Scientist: The target is a protein containing an N-acetyltransferase domain, and the binder is a 63-residue minibinder.

Target: MIRTVQVKDAGQIRDLCHQALGYDSTLEKVAAQIEKFNLPDSGHFCFVYEEDQTGTILGYVEAEAYESVYSDSGLNVLGLAVFPSAKGRGIGRQLMERVEEFAKSSHYAFIRLNSASHRKEAHVFYERIGYDGNKTQKRFLKIMD

Starting binder: MVRVFFSSAPDQGGNYYKYVEILFPSGKTVRINFMTAEEFKRFDRLYELLLELAEERGLEIFR

Here is the predicted structure of the unmutated complex.
């Protein structure tokens, strides 16, 4: 089943993000972020795919409120991850459907995301489920010390 | 406060295993894996024991 993330999921989400997306984080950091996101009006919305028989988290999706003075309110998908061993079971599609259901019920006008230029399989996936991938952007980064 | 996470994970063969991860106030962690049916019984007994001791020992238990 798909449900809102809970702090108990922190270790599994850390492992999932590492294996599926290549990110390193600590249990402490992930747990703290989940607690923060679950506060009222955080503007962050995280769902997990939990396998009913085992309680194992097989995938997750993370979105944030996307606001500007120039457009209607939307959602920005920050991450979508499925364990490699669980791919091919429609988990990613179901997680994105849950975000779309949330957007409709909460009156967000659109869902947008960035996908790194090298993630060709992800691009095919998003296009297959109805996302328009016709725009490219250059990323600029400045680290503040 | 010490935080104890009772979790599961998929293995490469499509089965799952269980693990306990202990997060200390310093940010350091200890992880214990449970792989067999006998070990799963120990995982469950450990959960019940730590749950009983949580307030007394300053533990926050997640499962």
């Amino acid at each position: 089943m798909i449900r809102t993330v809970q702090v108990k999921d922190a270790g599994q989400i850390r492992d999932l993000c590492h294996q599926a997306l290549g990110y390193d984080s600590t249990l402490e950091k992930v747990a703290a972020q989940i607690e923060k996101f679950n506060l009222p009006d955080s503007g962050h919305f995280c769902f997990v795919y939990e396998e009913d028989q085992t309680g194992t988290i097989l995938g997750y999706v993370e979105a944030e409120a996307y606001e500007s003075v120039y457009s209607d309110s939307g959602l920005n998908v920050l991450g979508l991850a499925v364990f490699p061993s669980a791919k091919g079971r429609g988990i990613g599609r179901q997680l994105m459907e849950r975000v779309e259901e949330f957007a409709k019920s909460s009156h967000y006008a659109f869902i947008r995301l960035n996908s790194a230029s090298h993630r060709k399989e992800a691009h095919v996936f998003y296009e297959r489920i109805g996302y328009d991938g016709n725009k490219t952007q250059k990323r600029f980064l400045k680290i503040m010390d | 406060m010490v935080r104890v996470f009772f979790s599961s994970a998929p293995d490469q063969g499509g089965n799952y295993y269980k693990y306990v991860e202990i997060l200390f106030p310093s940010g350091k962690t200890v992880r214990i894996n449970f792989m067999t049916a006998e070990e799963f019984k120990r995982f469950d007994r450990l959960y019940e024991l730590l749950l009983e001791l949580a307030e007394e020992r300053g533990l926050e238990i997640f499962r």

What is the site like?

Colleague: The binder's sheet lies against target helices and nearby loops, meeting hydrophobic patches such as Val7 and Leu27 and charges such as Arg14, Asp15 and Glu35. All structures and binding outcomes here are computed, and none has been checked by experiment.

Scientist: Take S8T, L23I and R31Y. Ser8, in the binder's first strand, hydrogen-bonds to the target's Thr56 and Thr54 backbone. Leu23, in the second, rests on target Leu27 and Glu28. Arg31, in the third, pairs with target Asp15, close to Arg14.

Colleague: Predicted binding is sharply reduced, and no reliable pose emerges. Tyrosine cannot form Arg31's salt bridge, but any of the changes could be responsible.

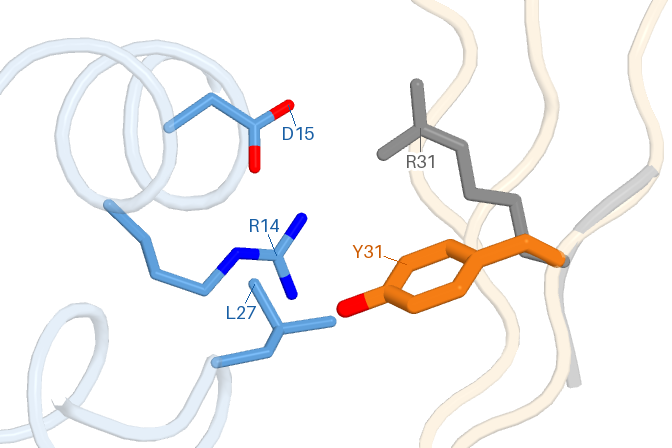
R31Y overlaid on the earlier pose near target Arg14, Asp15 and Leu27, with the old side chain gray, the new orange and target residues blue. The close-ups each come from a single predicted structure, whose polar contacts are dashed; the text goes by what most predictions agree on, which may be fewer bonds.

Scientist: What about S8P, Q12E and Y16R? The binder's loop residue Gln12 has no stable contact, while its second-strand Tyr16 leans on target Thr54.

Colleague: This mutant is predicted to impair binding severely, leaving its placement uncertain. Proline lacks serine's hydroxyl and a backbone NH, so it may both lose hydrogen bonds and disturb the strand.

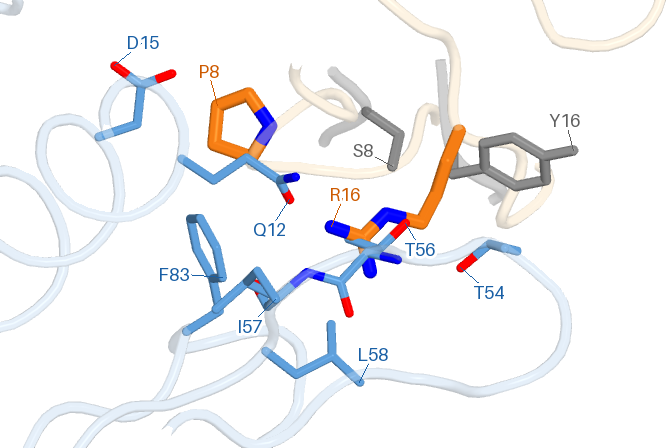
S8P and Y16R overlaid on the earlier pose near target Gln12, Thr54 and Thr56.

Scientist: And S8P with F62Y? The binder's fourth-strand Phe62 sits against target Val7 and Lys8.

Colleague: Predicted binding is greatly reduced, again without a dependable pose. Proline is a shared suspect, though tyrosine's hydroxyl might also suit that nonpolar contact poorly.

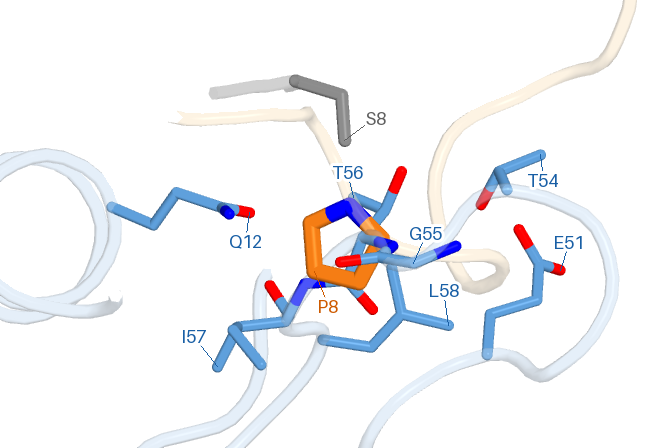
S8P overlaid on the earlier pose near target Thr54, Gly55 and Thr56.

Scientist: Consider P10I and E21D. The binder's first-strand Pro10 touches target Phe83. Its second-strand Glu21 forms a salt bridge with target Arg14 and contacts Leu27.

Colleague: The pair is predicted to impair binding. Ile10 reaches target Thr56 as well as Phe83, and hydrogen bonds appear elsewhere. However, Asp21 loses the salt bridge, probably because it is shorter, and binder Leu23 leaves target Leu27. Those losses may outweigh the gains.

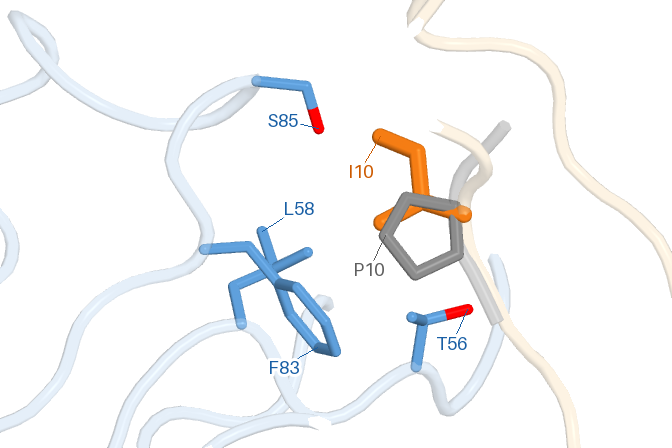
P10I beside target Thr56, Leu58 and Phe83.

Scientist: How about S8P with T29S? The binder's third-strand Thr29 packs against target Leu27.

Colleague: Predicted binding is much reduced, and the pose is unreliable. Serine gives up a methyl group that may help cover Leu27, on top of any cost from proline.

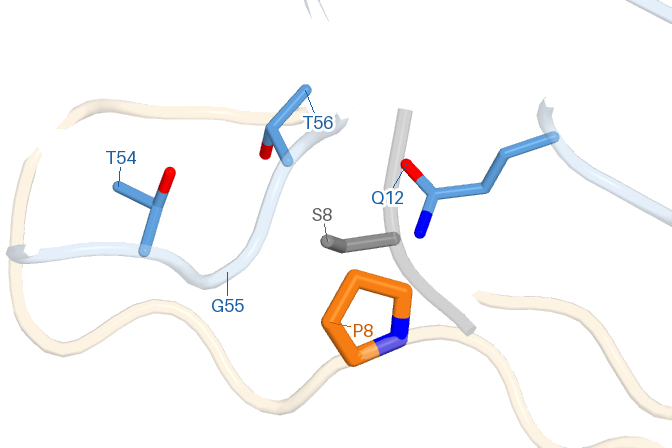
S8P beside target Gln12, Thr54 and Thr56.

Scientist: Suppose S8P, P10I and Q12E come together, affecting the binder's contacts with target Thr54, Thr56 and Phe83.

Colleague: They are predicted to impair binding heavily. With no trustworthy placement, their individual effects cannot be read.

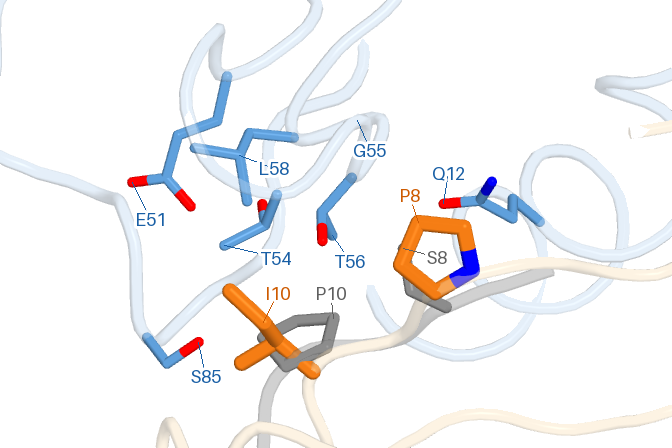
S8P and P10I overlaid on the earlier pose near target Thr54, Thr56 and Leu58.

Scientist: What do R31N and F62E do? They replace the binder's partners for target Asp15 and for Val7 and Lys8.

Colleague: Predicted binding is steeply reduced, with no convincing pose. Asparagine removes the charge facing Asp15, and glutamate trades a hydrophobic ring for a charge beside Val7. Either could be costly.

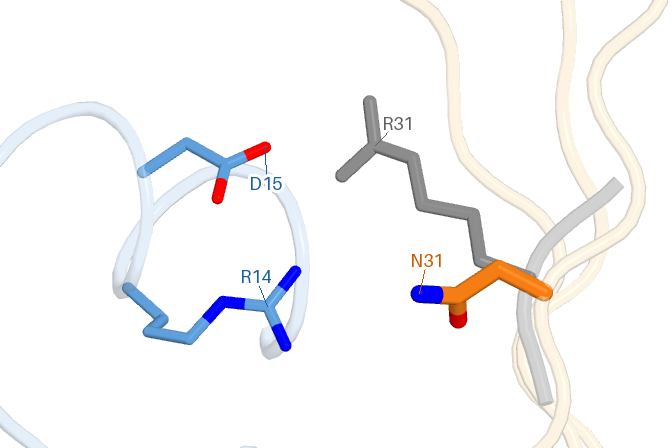
R31N overlaid on the earlier pose near target Arg14 and Asp15.

Scientist: Take S8P, E21D and R42L. Ser8 and Glu21 hold the target as before, while Arg42, in the binder's helix, makes no lasting contact.

Colleague: These are predicted to impair binding greatly, and the pose is uncertain. Plausibly, the binder loses polar anchors on both target Thr54 and Arg14.

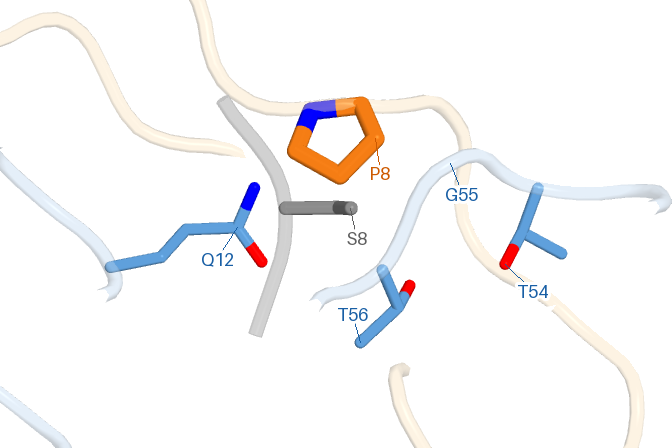
S8P next to target Thr54, Gly55 and Thr56.

Scientist: And A9F, Y16W and E21R? The binder's first-strand Ala9 only grazes target Thr56, while Tyr16 meets Thr54 and Glu21 pairs with Arg14.

Colleague: Predicted binding is drastically reduced, without a credible pose. Arg21 would put a positive charge against target Arg14, and the larger rings may crowd the loop.

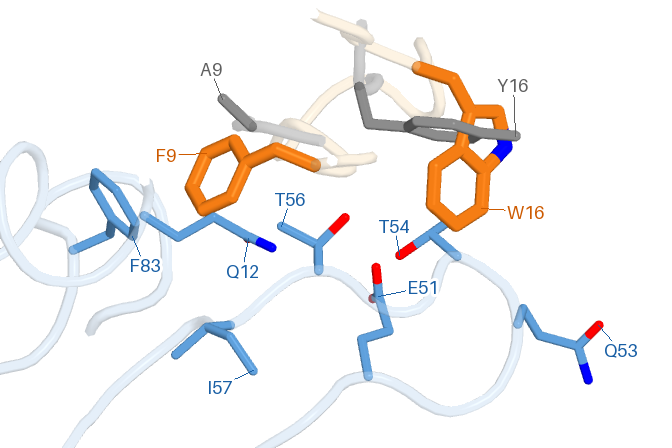
Y16W and A9F overlaid on the earlier pose near target Glu51, Thr54 and Thr56.

Scientist: What about L23H, R31V and R63K? Leu23 covers target Leu27, Arg31 pairs with Asp15, and the binder's terminal Arg63 just brushes Lys8.

Colleague: The combination is predicted to impair binding severely, and no placement is convincing. Every replacement of Arg31 so far removes its charge, which suggests that the salt bridge matters, though other changes always accompany it.

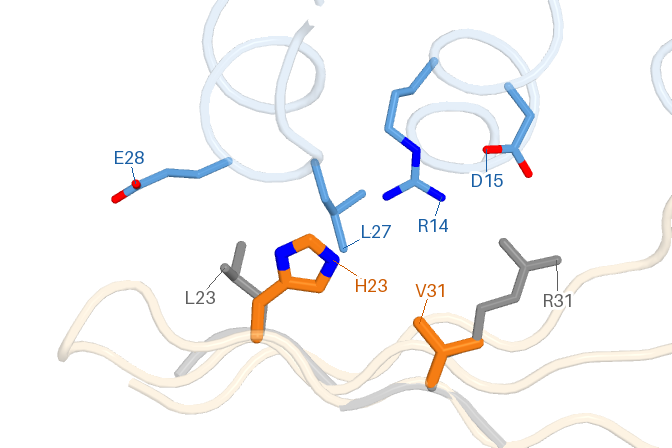
R31V and L23H overlaid on the earlier pose near target Arg14, Asp15, Leu27 and Glu28.

Scientist: Consider S8P and E21D, at the contacts with target Thr54 and Arg14, plus A54S. The binder's helical Ala54 has no regular contact.

Colleague: Predicted binding is again greatly reduced, with an unreliable pose. As this echoes the mutant containing R42L, their shared changes are the likelier cause.

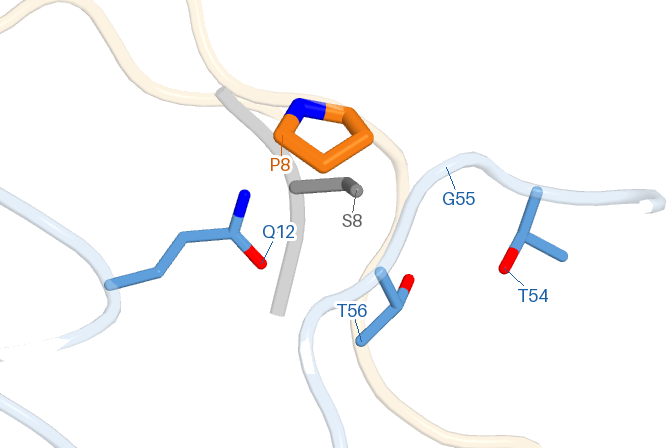
S8P near target Gln12, Gly55 and Thr56.

Scientist: How about F5I with P10L? The binder's first-strand Phe5 nestles among target Val7, Lys8 and Leu27, and Pro10 meets Phe83.

Colleague: They are predicted to impair binding strongly, leaving no clear pose. Isoleucine may fail to fill the ring's space, though Leu10 could contribute.

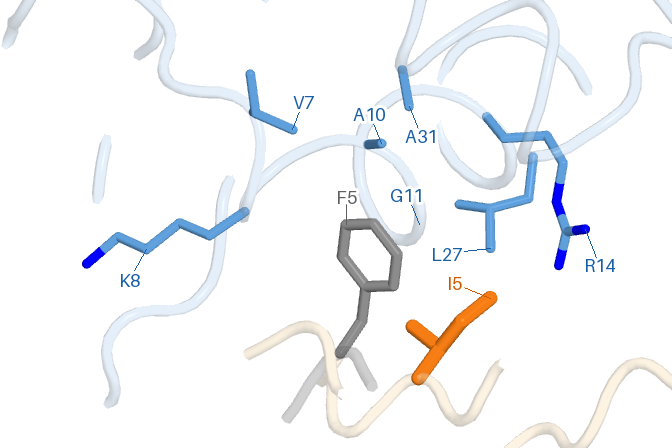
F5I overlaid on the earlier pose near target Val7, Lys8 and Leu27.

Scientist: Take A9S, P10I and Y16R. The old residues touch target Thr56 lightly, Phe83 and Thr54, respectively.

Colleague: Predicted binding is improved, and this mutant replaces the starting design as the running best. Ser9 hydrogen-bonds to target Asp15. Ile10 packs against target Thr56 and Phe83, and its backbone bonds to Gln19. Arg16 forms a salt bridge with target Glu51, despite nearby Arg89. Binder Tyr19 also settles against target Gly11 and Asp15. Better polar pairing and packing probably both help, but no change earns the credit alone.

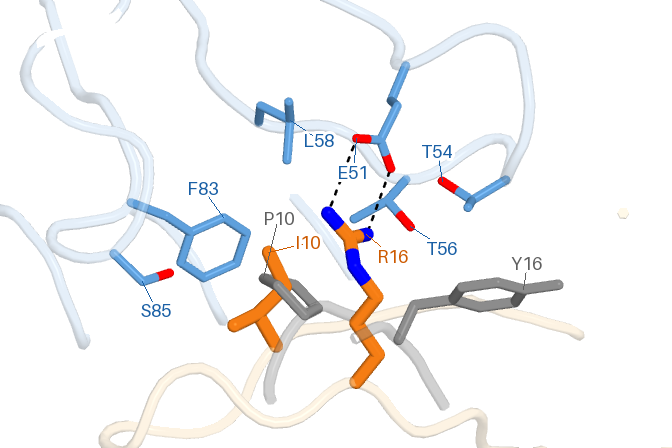
P10I and Y16R beside target Glu51, Thr54, Thr56 and Phe83.

Scientist: On that background, what about S8N and Q12E? Ser8 now bonds to the target's Thr54 backbone and rests on Thr56, while binder Gln12 touches target Gln19.

Colleague: The pair is predicted to improve binding and is carried forward in the running best. Both positions keep their contacts, with asparagine's amide well suited to replace serine's hydroxyl. Binder Tyr19 gains a hydrogen bond to target Arg14, and binder Arg63's backbone gains one to Lys8. A subtle repositioning may be responsible, since the changed residues' own contacts don't explain the gain.

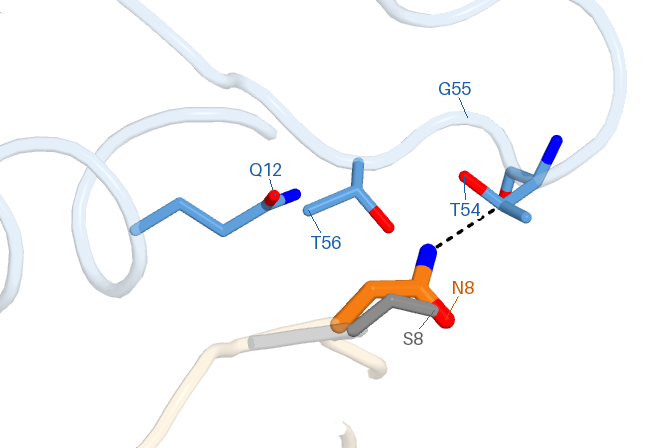
S8N beside target Gln12, Thr54 and Thr56.

Scientist: And N8P, E21D and F62Y? Asn8 holds target Thr54 and Thr56, Glu21 meets Arg14 and Leu27, and Phe62 covers Val7 and Lys8.

Colleague: Predicted binding is sharply reduced against the running best. Tyr62 keeps its contacts, but Asp21 loses the salt bridge. Pro8 gives up the Thr54 bond and lies against target Gln12 and Gly55. Binder Ser9 and Ile10 lose their hydrogen bonds, and Ile10 leaves target Phe83, suggesting that the strand has shifted.

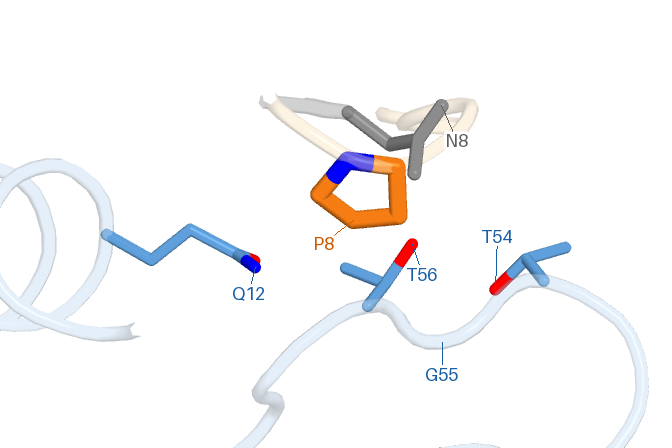
N8P near target Gln12, Thr54 and Gly55, with the old binder overlaid on the new pose.

Scientist: What of V20I, E21D and F43W? Glu21 pairs with target Arg14, while the binder's second-strand Val20 and helical Phe43 have no persistent contacts.

Colleague: This mutant is predicted to impair binding greatly. Asp21 keeps target Leu27 but again misses Arg14. Binder Ser9 loses target Asp15, and Tyr19 loses Gly11 and Arg14, although binder Asp11's backbone gains a bond to target Ser85. The shorter acid is the likely problem, but Ile20 and Trp43, still away from the target, could alter the fold.

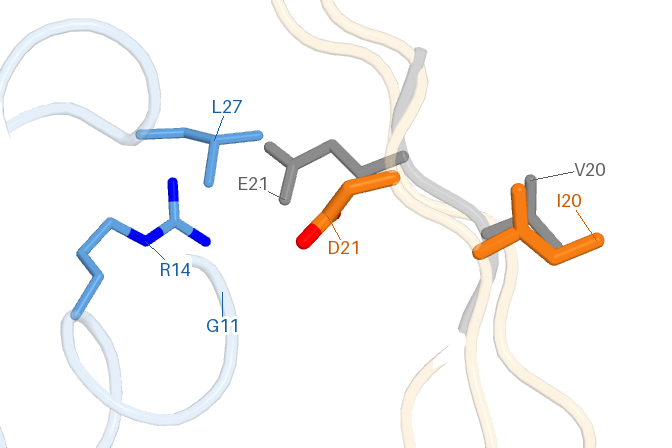
E21D and V20I near target Gly11, Arg14 and Leu27.

Scientist: Which design comes out best overall?

Colleague: The one carrying S8N, A9S, P10I, Q12E and Y16R. Its predicted binding is greatly improved over the start, and its interface is modelled with confidence.

Final binder: MVRVFFSNSIDEGGNRYKYVEILFPSGKTVRINFMTAEEFKRFDRLYELLLELAEERGLEIFR

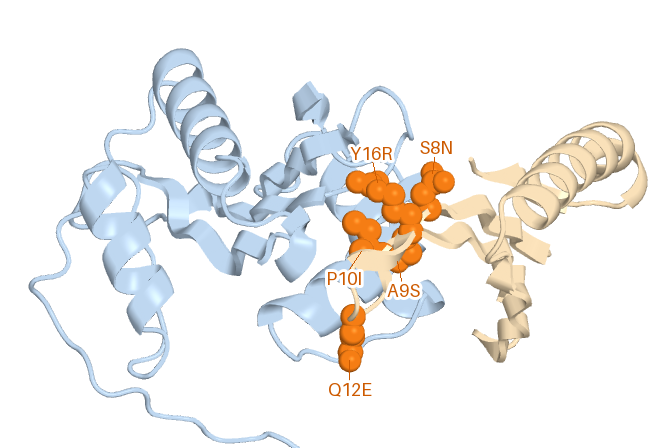
The final complex, with the target pale blue, the binder pale orange and side chains that differ from the start as orange spheres.

Scientist: So what does this target want from a binder?

Colleague: The predictions favor hydrophobic cover: binder Phe5, Leu23 and Phe62 over the target's Val7, Lys8 and Leu27, and Ile10 against Thr56 and Phe83. They favor matched charges, with binder Arg3, Arg16, Glu21 and Arg31 facing target Glu35, Glu51, Arg14 and Asp15, respectively. They also favor hydrogen bonds from binder Asn8 to the target's Thr54 backbone, Ser9 to Asp15, and Tyr19 to Arg14 and Asp15.

They disfavor proline at binder position 8, a shorter or reversed charge at 21, and losing the charge at 31 or the rings at 5 and 62. Because the changes always come in groups, each preference remains an inference.